A binder to this site on a TfoX/Sxy family protein from Eubacteriales faces a mixed chemical problem. The surface is built from β-strands and their adjoining loops, with aliphatic, aromatic and sulfur-containing side chains lying among charged ones. Covering the nonpolar groups removes water from their polar neighbours too, and these then need partners of their own. Here a 122-residue nanobody (VHH) was mutated in successive rounds, each starting from the best design so far, the incumbent. All structures and outcomes came from computational prediction, and nothing was measured in the laboratory.

Target sequence: MASSAEYVQFVCEQMRGAGEVTCRKMFGDYCLYCNGKVLGLVCDDVVYLKPTPTVQQRLPDAPRLPPYQGARPQVVLEELEDTDFLTQLIGDMWTELPFPKPKKAKRDAK

Starting nanobody: QVQLQESGGGLVQAGGSLRLSCAVSGSIYSFNFLDWYRQAPGKQRELVASLIDLEEPGYADSVKGRFTITRDNAKNTVYLQMNSLKPEDTAVYYCHAIDLAGGRGGKPAEYWGQGTQVTVSS

Predicted structure:
Amino acid sequence: MASSAEYVQFVCEQMRGAGEVTCRKMFGDYCLYCNGKVLGLVCDDVVYLKPTPTVQQRLPDAPRLPPYQGARPQVVLEELEDTDFLTQLIGDMWTELPFPKPKKAKRDAK
Amino acid sequence: QVQLQESGGGLVQAGGSLRLSCAVSGSIYSFNFLDWYRQAPGKQRELVASLIDLEEPGYADSVKGRFTITRDNAKNTVYLQMNSLKPEDTAVYYCHAIDLAGGRGGKPAEYWGQGTQVTVSS
């Protein structure tokens, strides 16, 4: 079964110290994002984080597995109880994630 | 204002192929999600294919193995290659994009194209 809405809500709540953590439902799974940046996925009630330097350094023993067949491997986050740890992890990983590159002021599309 | 313009729809026999294009008036690098939705008569609009951060494709089960989402960064265009088409694929197909930080106050900005009709005859 895909991820439950209740589980995904719990995940977002545990991470809320890092910012506004929310999700988008996609094909039965959920894409997690915080303050304009994608953090990872929740697939089959398993949290997968993008493998930023911080995530890999602080979770060196965590499994690196594809969230679904054909996907690139991501880091499995098993610790969901320690909200202080999550706040620091998610907050620091966030600084390593790119925003999409926006067009500058006086842009042609507007 | 970002604009999304679909093209490539039409009438095709079952088993045939079409490639839909979505031209983005801005940069596709601005979007966390680039998607194709479809809406058949009397049904709700459904997500068919998505690119997350231009890299991770996803597909609805009903189209897996038959449809492929791709992009051409130089042309700021997203494509949906549709193969082995079936009558149940008949729908208006919409290009869709989300910039998670592009809205007021850092909230998501969401954009829709006007749609292109795909009709698959038996």

Residues are numbered sequentially along each chain, not by an antibody scheme, and all mutations are in the nanobody. In the starting model, binder F33, D35, Y37 and I98 surrounded target R24, while CDR2 reached from target M26 and F27 across to K50 and R72.

## Round 1

Y29L+E56F+P57E strengthened the modelled interaction and became the incumbent. In CDR2, E56 had formed a salt bridge with target R72, whereas F56 lay against target L41, Y68 and Q74. E57 preserved the backbone hydrogen bond from P57 to target Y68. In CDR1, L29 lost the backbone hydrogen bond to target K101. New aromatic packing plausibly outweighed these losses, although no mutation was tested alone.

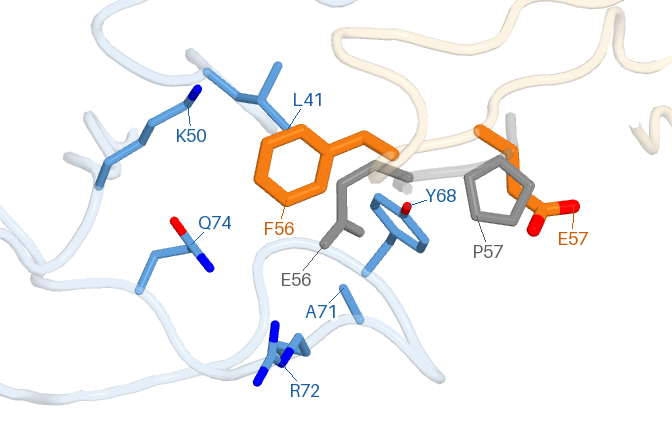
E56F and P57E near target L41, Y68, R72 and Q74, with old side chains in gray, new ones in orange and target residues in blue. Each close-up shows one of several predicted models, with close polar atoms joined by dashes; the text follows the consensus of the predictions, so the two can differ.

## Round 2

D35N was predicted to be severely damaging. D35, in CDR1, had formed a salt bridge with target R24, and the variant could not be placed reliably on the target. Asparagine is nearly the same size as aspartate but neutral, which points to the lost charge as the cause.

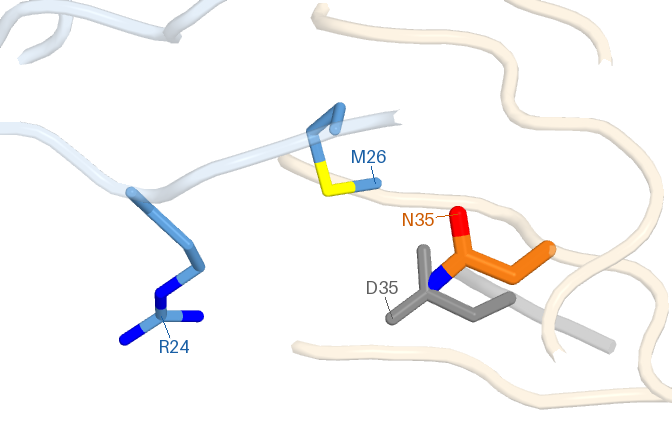
D35N beside target R24 and M26.

## Round 3

L29I+D35S+S50R underperformed badly in silico, leaving no dependable model of the complex. L29 had only grazed the target, while S50 in CDR2 had rested on target F27. Serine at position 35 removed the countercharge for target R24, which could alone account for the result.

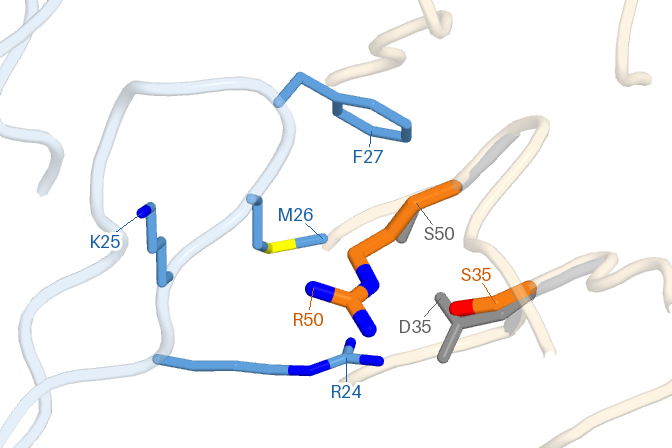
S50R and D35S, laid onto the earlier design's pose, near target R24, M26 and F27.

## Round 4

With D35A+E57V, the modelled interaction became far weaker and the binding mode uncertain. E57 had bonded to target Y68 through its backbone, which valine could also offer. Alanine cannot pair with target R24, making D35A the likelier cause.

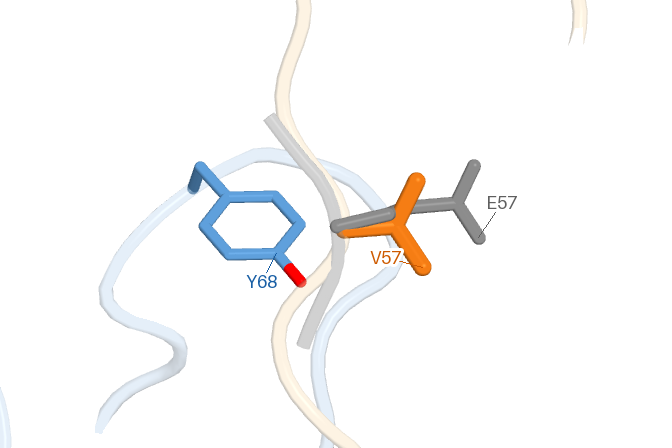
E57V, laid onto the earlier design's pose, beside target Y68.

## Round 5

I52F alone was predicted to be highly damaging. I52 in CDR2 had contacted target M26 and V38, but the phenylalanine kept only M26. Binder F56 also lost target Q74, and E57 lost its bond to target Y68, suggesting that the larger ring displaced the neighbouring loop.

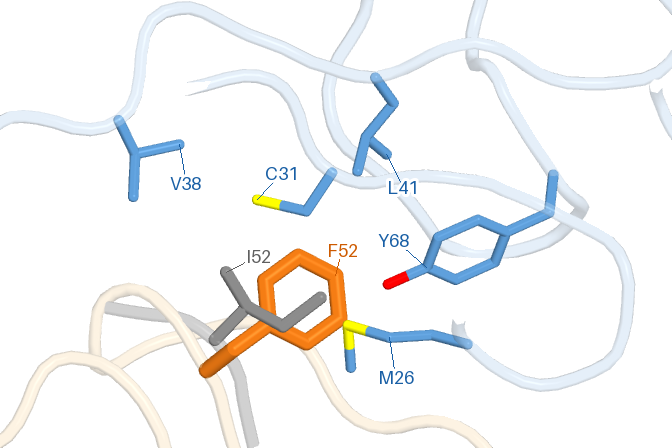
I52F among target M26, C31, V38, L41 and Y68.

## Round 6

F33V+F56L fell far below the incumbent in silico and gave no credible docked structure. F33 in CDR1 had covered target R24, M26 and C31, and F56 had covered target L41, Y68 and Q74. Smaller aliphatic groups probably could not replace both rings, though their separate effects were unresolved.

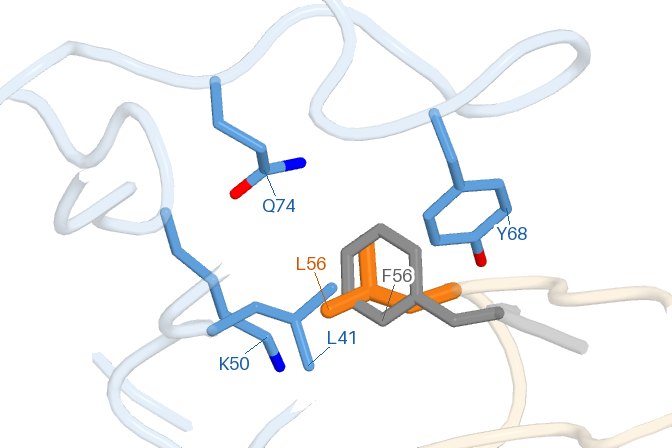
F56L near target L41, K50, Y68 and Q74.

## Round 7

I52L+Y59F greatly weakened the modelled interaction. L52 kept target V38 but exchanged M26 for C31, and binder F56 came away from target L41. Position 59 only brushed target F27 with either ring. Altered branching at position 52 was therefore the more plausible cause.

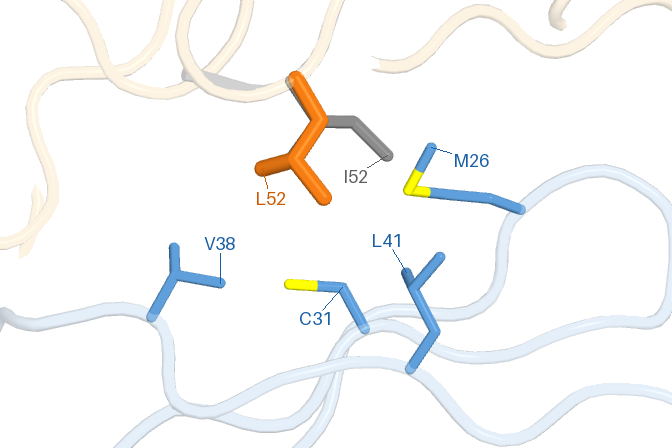
I52L among target M26, C31, V38 and L41.

## Round 8

S50W+I52L+E55W was predicted to be very damaging, and no trustworthy complex emerged. S50 and I52 had contacted target F27, M26 and V38, whereas E55 had been peripheral. Two tryptophans may have crowded CDR2, but their effect could not be separated from that of I52L.

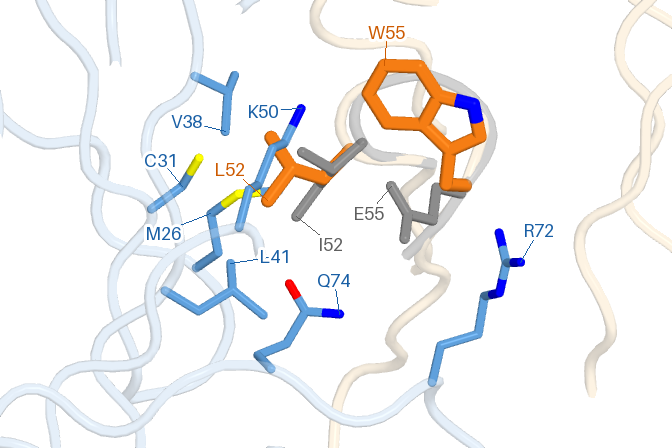
E55W and I52L, laid onto the earlier design's pose, near target M26, V38, K50 and R72.

## Round 9

L54G+F56W outperformed the incumbent in silico and replaced it. W56 retained target L41, Y68 and Q74 and extended to V38, G40 and K50, as might be expected of the broader indole ring. Binder N32 gained target V38, while framework L47 lost target M26. Position 54 had no persistent contact before or after, although glycine may have helped by easing the loop's conformation.

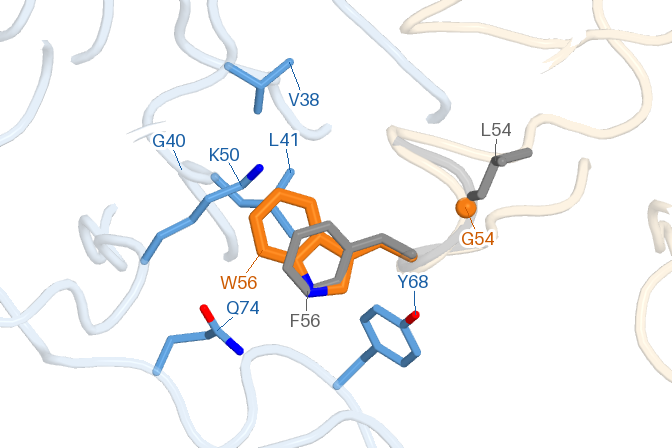
F56W and L54G near target V38, G40, L41, K50, Y68 and Q74.

## Round 10

The modelled interaction became much weaker with S27I+S30R+L100S. In CDR1, I27 lost a marginal contact with target P102, and R30 came to lie against target K101. In CDR3, S100 still touched target Y33 and G36. These contacts did not clearly explain the decline, though adjacent positive charges and reduced nonpolar burial were possible causes.

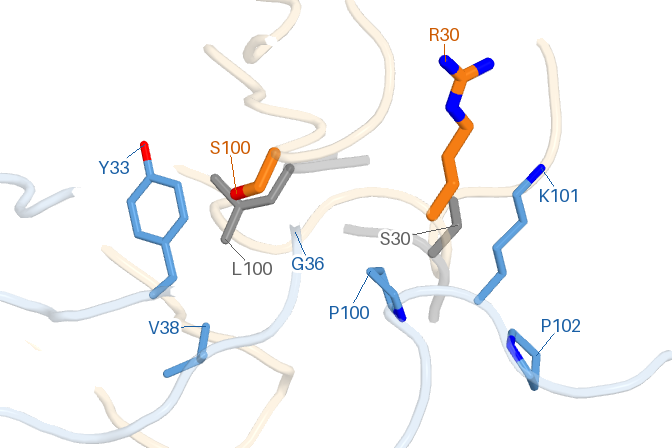
L100S and S30R near target Y33, G36, P100, K101 and P102.

## Round 11

D35A+S50K+I52L underperformed by a wide margin in silico, with no reliable placement. It removed the salt bridge to target R24, replaced the serine on target F27 with a long cation, and reshaped the contact with target M26 and V38. Any of these could have contributed.

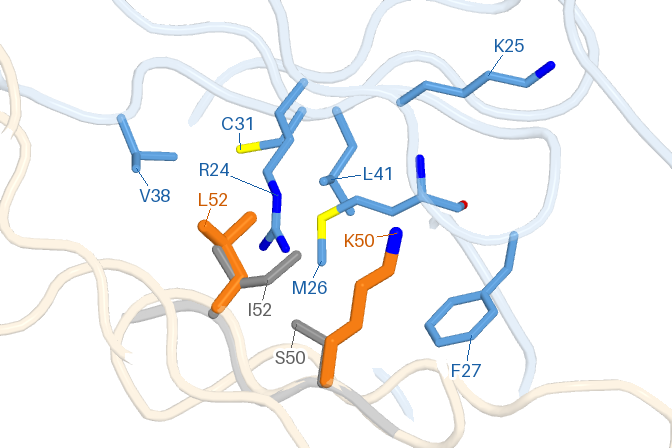
I52L and S50K, laid onto the earlier design's pose, near target R24, M26, F27 and V38.

## Round 12

W56F+E57T was predicted to be tolerated, scoring about level with the incumbent, which was retained. T57 kept the backbone hydrogen bond to target Y68. F56 contacted only target L41 and Q74, and binder N32 and A101 lost target V38 and F99, respectively. The smaller footprint carried no evident cost, so tryptophan's extra reach may not have been the whole explanation for round 9.

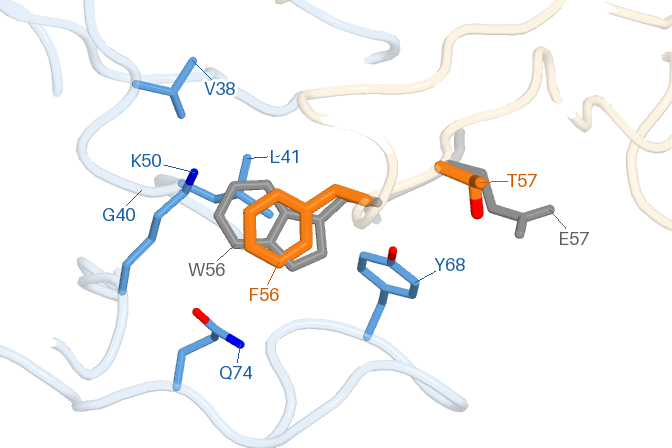
W56F and E57T near target V38, L41, K50, Y68 and Q74.

## Round 13

G58F was predicted to be advantageous and was carried forward. G58 in CDR2 had scarcely reached target F27, whereas the new ring contacted target M26, F27, D29, L41, C43 and Y68. Binder S50 traded target F27 for a hydrogen bond to R24, while binder F33 lost target M26 and A101 lost target F99. The gain belonged to this one mutation, probably because it filled a vacant, largely hydrophobic recess.

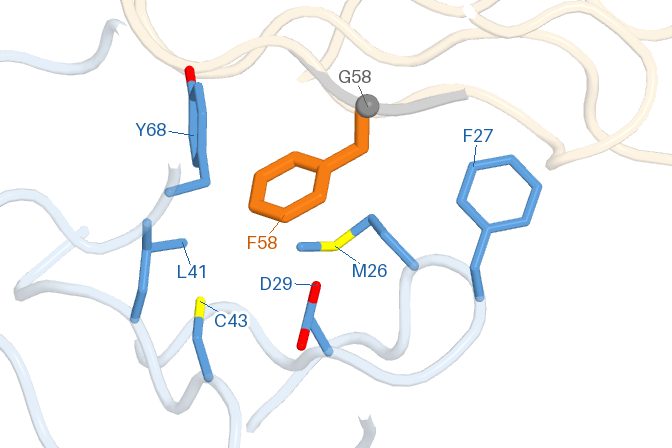
G58F among target M26, F27, D29, L41, C43 and Y68.

## Round 14

F58S+Y59H+A101L sharply weakened the modelled interaction. S58 kept only target F27, H59 remained marginal, and the bond from binder S50 to target R24 disappeared. L101 in CDR3 gained packing with target G36 and F99, which apparently did not offset emptying the recess.

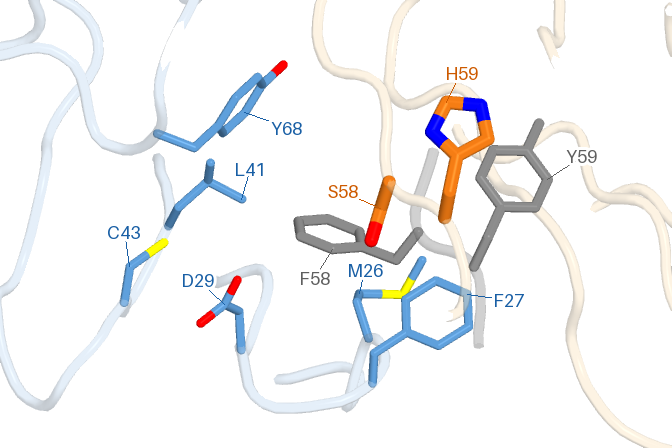
F58S and Y59H near target M26, F27, L41, C43 and Y68.

## Round 15

F33W+D53V+H96E was predicted to do substantial damage. W33 added target M26 to its contacts, and E96 in CDR3 formed a new salt bridge with target R24. However, V53 lost both the salt bridge to target K50 and the packing on V38, and binder Y37 and S50 no longer bonded to target R24. The losses seemingly outweighed the additions.

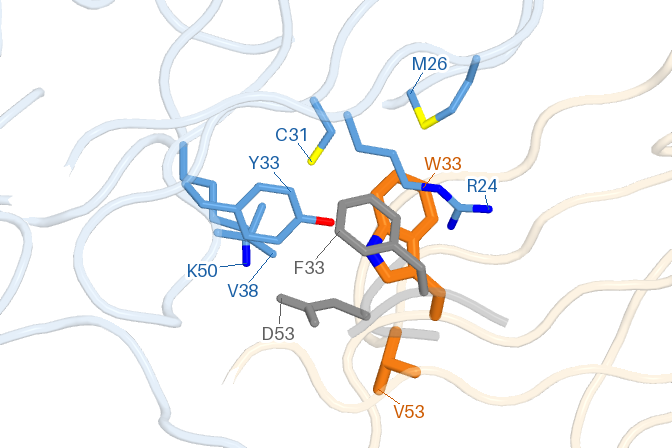
F33W and D53V near target R24, M26, C31, V38 and K50.

## Round 16

D35F underperformed in silico, though less drastically than earlier variants at this position. The ring lay against target R24 in place of the salt bridge, and the hydrogen bonds from binder Y37 and S50 to that arginine were lost. Aromatic contact may have partly substituted for the charge, although the incumbent had also improved since the earlier tests.

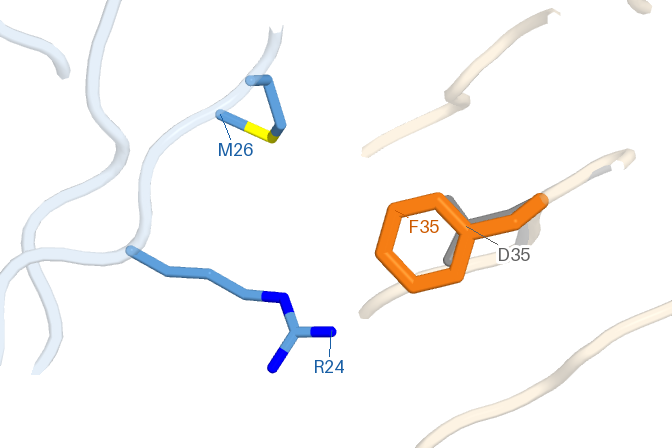
D35F beside target R24 and M26.

## Round 17

W56L+F58E made the modelled interaction far weaker. L56 retained only target L41, while E58 kept target F27 and Y68 but brought its carboxylate close to target D29. Lost aromatic packing and like-charge repulsion probably both contributed.

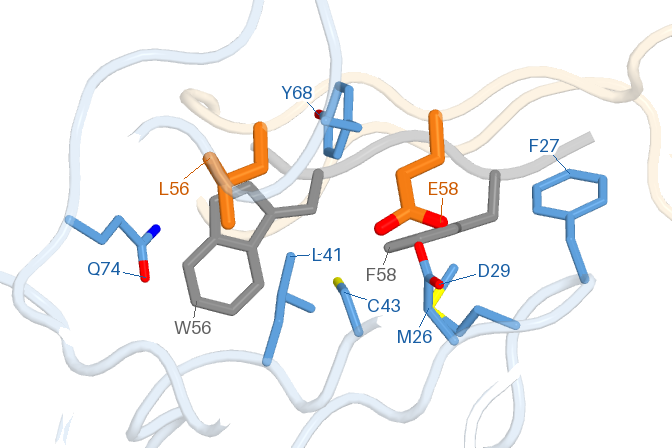
F58E and W56L near target F27, D29, L41, Y68 and Q74.

## Round 18

D35N+L100Y was predicted to be severely damaging, and the complex could not be modelled with confidence. D35 had paired with target R24, and L100 had rested on target Y33 and G36. Because D35N alone had a similar effect in round 2, little could be inferred about the tyrosine.

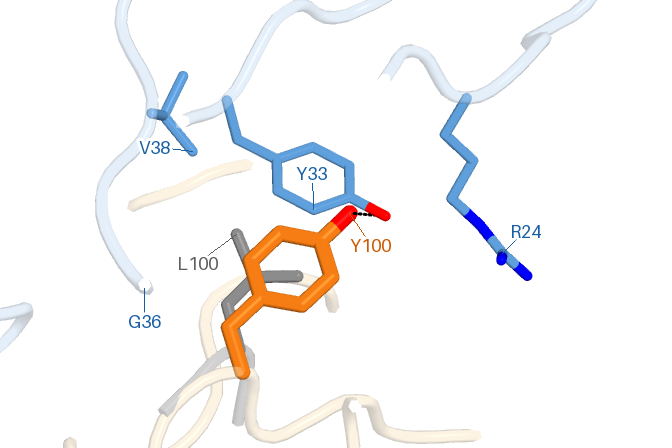
L100Y near target Y33, G36 and V38.

## Final design and site preferences

The best design was the round 13 incumbent, carrying Y29L+L54G+E56W+P57E+G58F relative to the start. It far outperformed the starting nanobody in silico, and its interface was predicted with confidence.

Final nanobody: QVQLQESGGGLVQAGGSLRLSCAVSGSILSFNFLDWYRQAPGKQRELVASLIDGEWEFYADSVKGRFTITRDNAKNTVYLQMNSLKPEDTAVYYCHAIDLAGGRGGKPAEYWGQGTQVTVSS

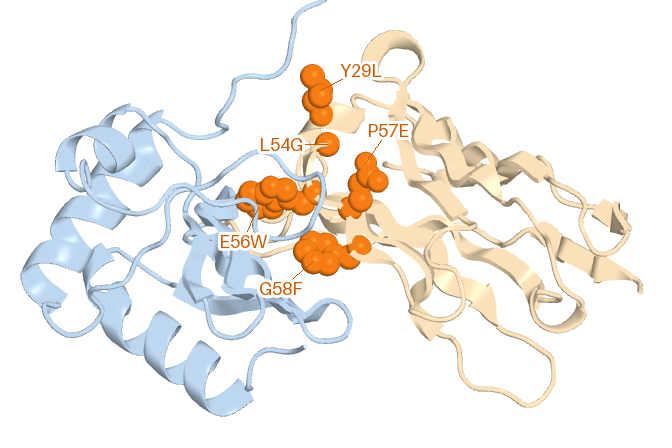
The final complex, with the target in pale blue, the binder in pale orange and side chains that differ from the start as orange spheres.

The predictions favor a polar anchor beside a hydrophobic CDR2 surface. Binder D35 supplies the negative charge for target R24, supported by hydrogen bonds from Y37 and S50 and by packing from F33 and I98. Aromatic side chains suit binder positions 56 (tryptophan or phenylalanine, against target L41 and Q74) and 58 (phenylalanine, between target M26, F27, L41, C43 and Y68). Isoleucine fits best among the residues tried at position 52, on target M26, C31 and V38. Position 57 bonds through its backbone and appears permissive. On weaker evidence from combined mutations, the models also favor keeping binder D53 opposite target K50 and binder L100 on target Y33 and G36.

The predictions argue against neutralizing binder position 35 or enlarging position 52. Less directly, they disfavor bulky or cationic residues at position 50, shrinking the rings at 33, 56 and 58 to small or aliphatic groups, and placing an acid next to target D29.